# Reading a nanobody's interface with a UPF0033 domain

The surface this nanobody covers is mostly helical, with a hydrophobic patch, several polar side chains and a short stretch of loop. It belongs to a UPF0033 domain-containing protein from Pseudomonadota. Every structure and outcome here is computed, and none comes from an experiment.

Target sequence: MKEINLERLLCPMPVIKTQNALRGMQSGEQLKVICTDPGTMHDIPAWCKVNDYILVEAKQVEDKYQFVIEVK

Starting nanobody: QWQLVESGGGLVQAGGSLRLSCTASGFTFSDYPMAWYRQTAGNEREWVAFILDNGFPNYAKSVKGRFTISRDNAKNTVYLQMNSLKPEDTAVYYCATIELLDGDDFEIHWGQGTPVTVSS

The predicted pose of the binder on its target:
């Protein structure tokens, strides 16, 4: 599973980099995203919904926010 | 040379509206996200809104519901429609784009800024 580290990045960078990383990924592939900006718990799920990506997991672990996103 | 030129700022009464424009040149506008930031004296620039190349918009909590970002790729222009303006919205507004570089690096390209004053 591909993973990107977006710790210490503030809005709008987490959404921009998530979109960039998902480009070129094939159906069924998954991307793990690690963030520290608490706004990402709203922004990334909203972006997934609008752009028709599957949000497999969204959770907070300590001071980090983790997402698993699947290309449909 | 990447250039961003803002316009549309000015003086407006609280409750009023302004529309800011930013025209881009020197890069393929339709391939890049666009953003608006603002800055008050003595403070760092604060993000206001962004719009991705595919049109997905997002907003800072302080402006959500009052401001609308949009883009016209045929005119290489991004807009910020600012409604229900408050004195707290007084700032210099900057247009920006983000260029992703090799590795994990990125560069923010800034315009010169357009001042907005909201009087009570």
């Amino acid at each position: 599973m591909k993973e990107i580290n977006l710790e210490r990045l503030l809005c709008p960078m987490p959404v921009i980099k998530t979109q960039n990383a998902l480009r070129g990924m094939q159906s069924g592939e998954q991307l793990k995203v690690i963030c520290t900006d608490p706004g990402t718990m709203h922004d990334i799920p909203a972006w997934c919904k609008v752009n028709d990506y599957i949000l497999v997991e969204a959770k907070q672990v300590e001071d980090k926010y983790q997402f698993v996103i699947e290309v449909k | 040379q990447w250039q961003l030129v803002e316009s549309g700022g000015g003086l407006v009464q609280a409750g009023g509206s302004l529309r800011l424009s930013c025209t881009a040149s020197g890069f393929t506008f339709s391939d890049y996200p666009m953003a608006w930031y603002r800055q008050t004296a003595g403070n760092e620039r604060e993000w206001v809104a962004f719009i991705l190349d595919n049109g997905f918009p997002n907003y800072a909590k302080s402006v959500k519901g009052r401001f609308t970002i949009s883009r016209d790729n045929a005119k290489n222009t991004v807009y910020l429609q600012m409604n229900s303006l408050k004195p707290e919205d007084t700032a210099v507004y900057y247009c920006a784009t983000i260029e992703l570089l090799d590795g994990d690096d990125f560069e923010i390209h800034w315009g010169q800024g357009t001042p907005v004053t909201v009087s009570s």

Numbering runs sequentially along each chain, without an antibody scheme. Each variant is compared with the parent sequence, meaning the best design so far.

## 1. L to H at position 100

Can you tell me whether L to H at binder position 100 improves or worsens binding?

Prediction: It worsens it greatly. In CDR3, L100 rests against the target's I16 and N20, whereas the histidine variant cannot be placed reliably. A polar ring probably suits that isoleucine less well than leucine does.

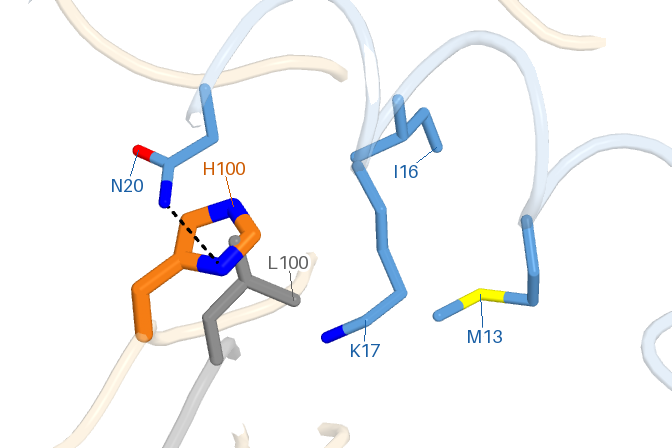
L to H at position 100, with the old side chain gray, the new one orange, and target M13, I16, K17 and N20 blue. Dashes in these pictures mark polar contacts in a single prediction; the text follows the consensus of the predictions, so the two can differ.

## 2. L to S at position 52

If the binder carried L to S at position 52, would its binding get stronger?

Prediction: No, it would weaken instead. L52, in CDR2, only grazes target V15, I16, Q19 and W47, yet serine leaves the binding mode uncertain. Leucine may help exclude water from this largely hydrophobic spot.

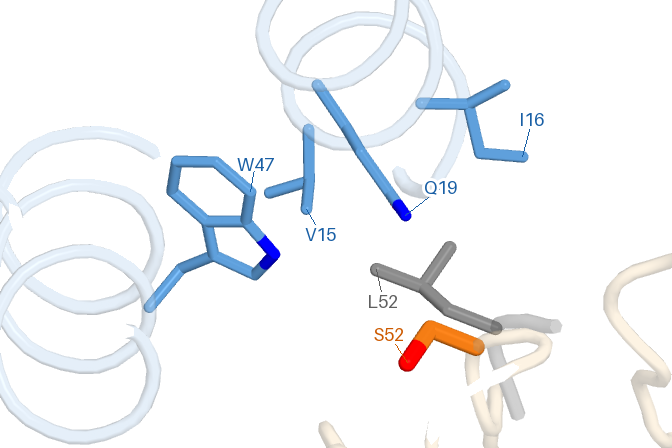
L to S at position 52, beside target V15, I16, Q19 and W47.

## 3. L to M at position 52

Does L to M at binder position 52 confer improved recognition of the target?

Prediction: No, recognition worsens sharply. Leucine's light contacts give way to no dependable arrangement. Methionine is also hydrophobic but longer and more flexible, so hydrophobicity alone seems insufficient.

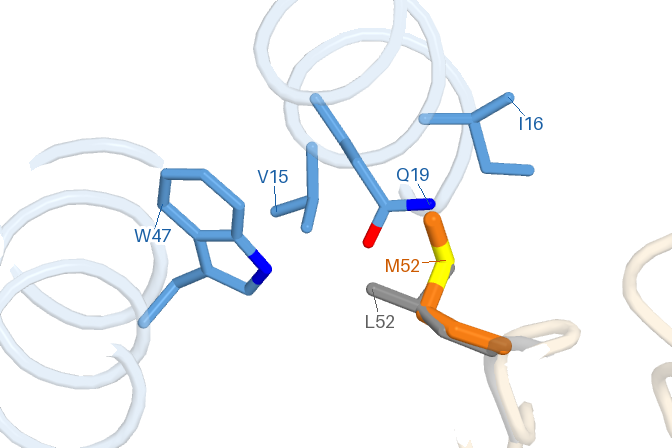
L to M at position 52, beside target V15, I16, Q19 and W47.

## 4. L to P at position 100

Is binding gained or reduced with L to P at binder position 100?

Prediction: Reduced. No convincing complex emerges. Proline constrains the backbone and probably cannot reach target I16 and N20 as leucine does.

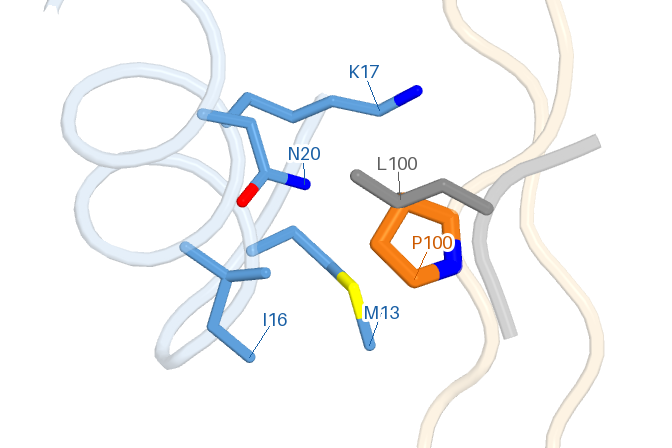
L to P at position 100, near target I16 and N20.

## 5. N to S at position 54

Can you tell me whether N to S at binder position 54 improves or worsens binding?

Prediction: It worsens it. N54, in CDR2, hydrogen-bonds to target N51, while serine merely brushes that residue and target Q19. The shorter side chain appears unable to span the gap.

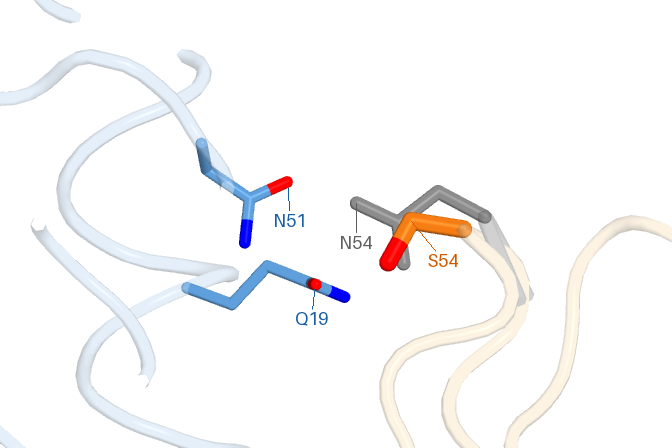
N to S at position 54, near target Q19 and N51.

## 6. N to Y at position 54

If the binder carried N to Y at position 54, would its binding get stronger?

Prediction: No, it would weaken greatly. The variant has no well-defined placement. Tyrosine's ring may be too bulky where asparagine bonds to target N51.

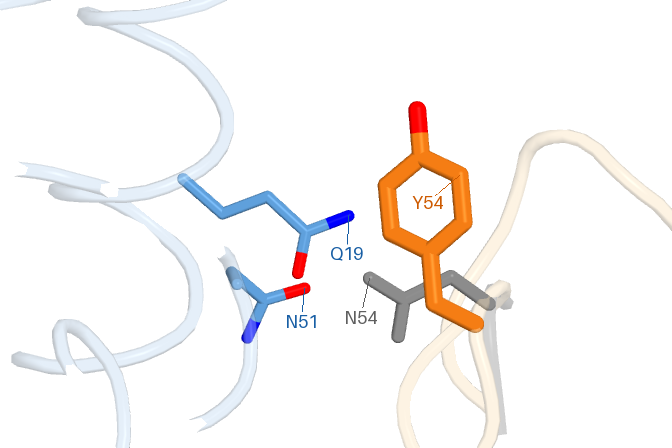
N to Y at position 54, near target Q19 and N51.

## 7. I to R at position 98

Does I to R at binder position 98 confer improved recognition?

Prediction: No, recognition is far worse. I98, in CDR3, nestles against target M13 and I16, and with arginine the docking becomes unreliable. Burying a charge against those nonpolar side chains is probably costly.

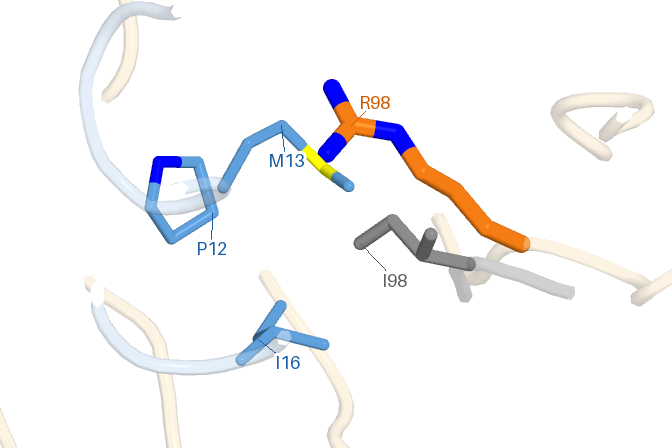
I to R at position 98, overlaid on the parent's pose, with target P12, M13 and I16.

## 8. L to Q at position 100

Is binding gained or reduced with L to Q at binder position 100?

Prediction: Greatly reduced. The complex is again uncertain. Glutamine's polar amide, like histidine's ring, seems a poor substitute for leucine against target I16.

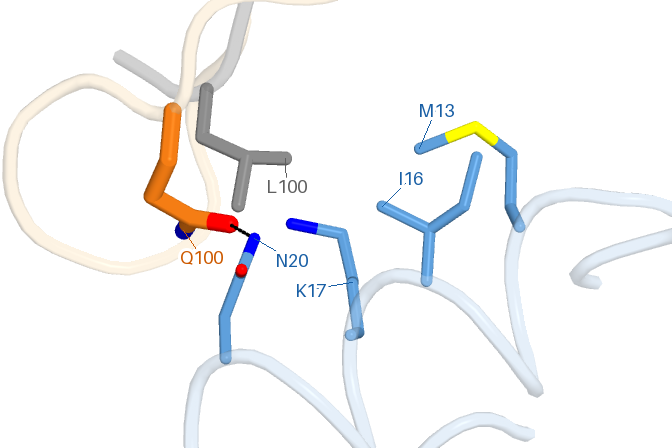
L to Q at position 100, near target I16 and N20.

## 9. I to L at position 98

Can you tell me whether I to L at binder position 98 improves or worsens binding?

Prediction: It worsens it severely. Leucine matches isoleucine in size and hydrophobicity, yet yields no trustworthy fit. Packing against target M13 and I16 may depend on where the side chain branches.

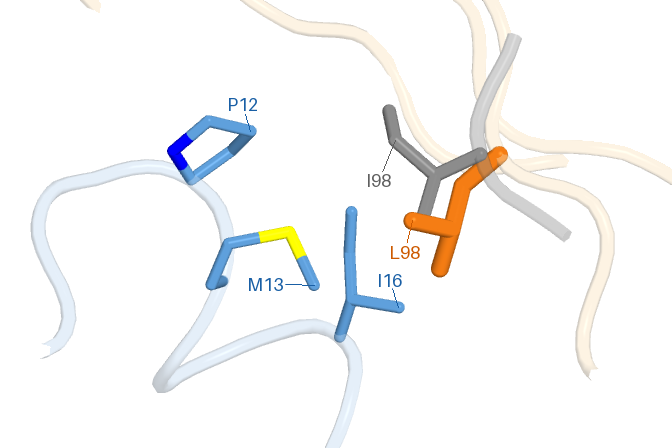
I to L at position 98, near target P12, M13 and I16.

## 10. L to I at position 52

If the binder carried L to I at position 52, would its binding get stronger?

Prediction: No, it would be much weaker. As with serine and methionine, the binder's placement is unresolved. Leucine's faint contacts do not explain such sensitivity, though its shape may support CDR2.

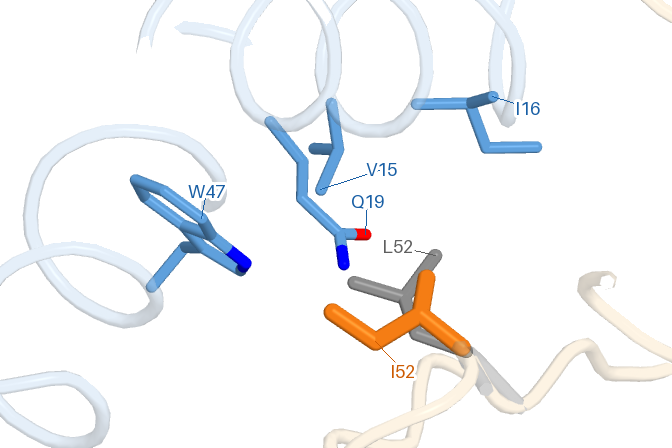
L to I at position 52, beside target V15, I16, Q19 and W47.

## 11. I to T at position 108

Does I to T at binder position 108 confer improved recognition?

Prediction: No, recognition is about the same. Neither side chain at this CDR3 position touches the target consistently. Binder I98 loses its contact with target I16 at no evident cost. The starting design remains the parent sequence.

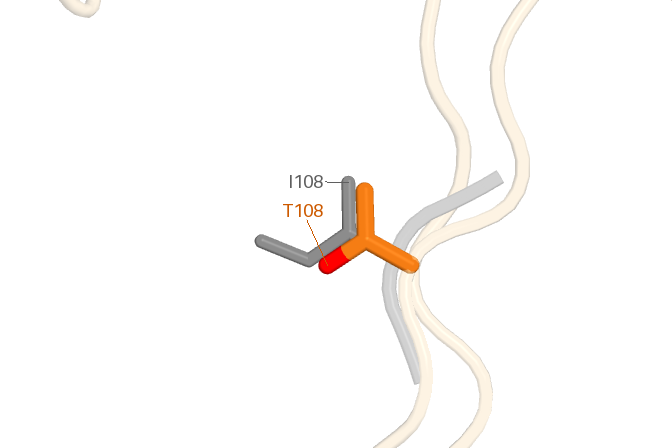
I to T at position 108, with no target residue close enough to draw.

## 12. N to S at position 58

Is binding gained or reduced with N to S at binder position 58?

Prediction: Gained, by a large margin. Both residues hydrogen-bond from CDR2 to target D43, and binder F50 loses its contact with target C11, so the contacts alone do not explain the gain. Serine may make the same bond with less crowding. This swap joins the parent sequence.

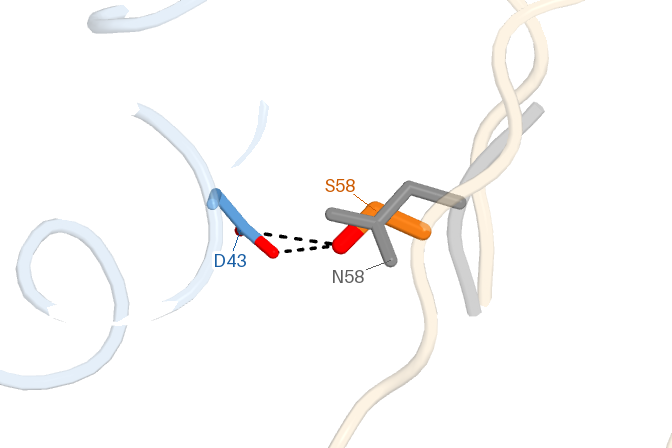
N to S at position 58, beside target D43.

## 13. S to K at position 58

Can you tell me whether S to K at binder position 58 improves or worsens binding?

Prediction: It worsens it greatly. Lysine could in principle pair with target D43, serine's partner, but no credible complex results. Its length probably outweighs the complementary charge.

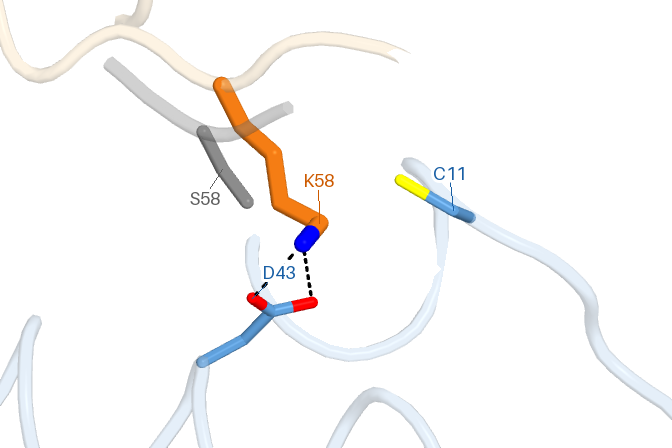
S to K at position 58, near target C11 and D43.

## 14. S to Y at position 58

If the binder carried S to Y at position 58, would its binding get stronger?

Prediction: No, it would weaken sharply. The binding mode becomes unclear. Tyrosine keeps a hydroxyl, but on a large ring that probably cannot fit beside target D43. The parent sequence keeps serine.

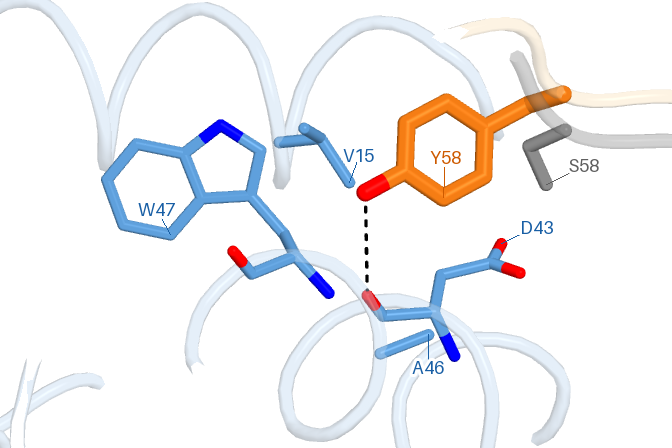
S to Y at position 58, near target V15, D43, A46 and W47.

## 15. N to E at position 54

Does N to E at binder position 54 confer improved recognition?

Prediction: Yes, recognition improves. In the current parent sequence, N54 hydrogen-bonds to target Q19 and N51, whereas glutamate bonds to target W47 and N51. Its longer reach plausibly lets it accept a bond from the tryptophan's ring NH. Binder L52 also gains packing against target W47, and binder F56 against target D43. This swap is carried forward.

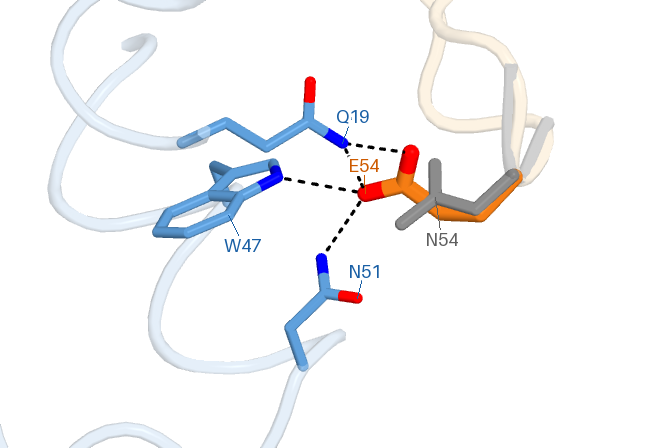
N to E at position 54, near target Q19, W47 and N51.

## 16. F to V at position 50

Is binding gained or reduced with F to V at binder position 50?

Prediction: Gained. F50, in CDR2, lies against target P12 and V15, while valine keeps only P12. Binder L52 also loses its packing against target W47. Lost contacts do not explain a gain, though a smaller side chain may relieve crowding. The swap is kept.

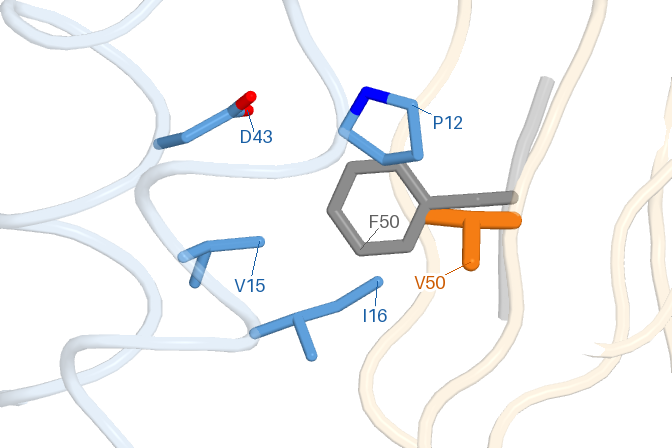
F to V at position 50, near target P12, V15, I16 and D43.

## What this target wants from a binder

The best design combines N to S at position 58, N to E at position 54 and F to V at position 50. It has a confidently modelled interface and is predicted to bind far better than the start.

Final sequence: QWQLVESGGGLVQAGGSLRLSCTASGFTFSDYPMAWYRQTAGNEREWVAVILDEGFPSYAKSVKGRFTISRDNAKNTVYLQMNSLKPEDTAVYYCATIELLDGDDFEIHWGQGTPVTVSS

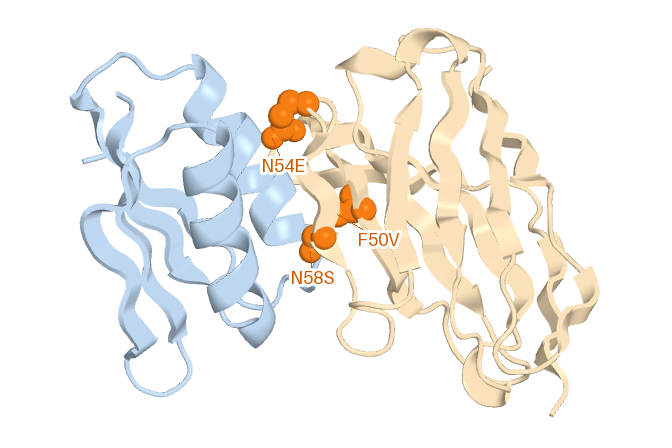
The final complex, with the target pale blue, the binder pale orange and the swapped side chains V50, E54 and S58 as orange spheres.

The predictions favor closely fitted hydrophobic residues over target M13, V15 and I16. Binder L52, I98 and L100 each outperform every replacement tried. Nearby, they favor a compact valine at 50 against target P12, a small serine at 58 bonding to target D43, and glutamate at 54, which in the final complex bonds to target Q19, W47 and N51.

Other contacts persist without being tested by swaps. Binder P33 and F106 meet target I16 and M13, respectively, and the binder's framework W47 covers target C11 and P12. Binder F56 lies across target A46, W47 and V50. Binder D53 hydrogen-bonds to target Q19 and forms a salt bridge with target R23, while binder D104 makes a backbone hydrogen bond with target K17.

The predictions disfavor long or bulky residues at binder position 58, serine or tyrosine at 54, arginine at 98, and polar residues or proline at 100. Even exchanging leucine and isoleucine at 52 or 98 is predicted to be very costly, which suggests that shape matters here as much as hydrophobicity.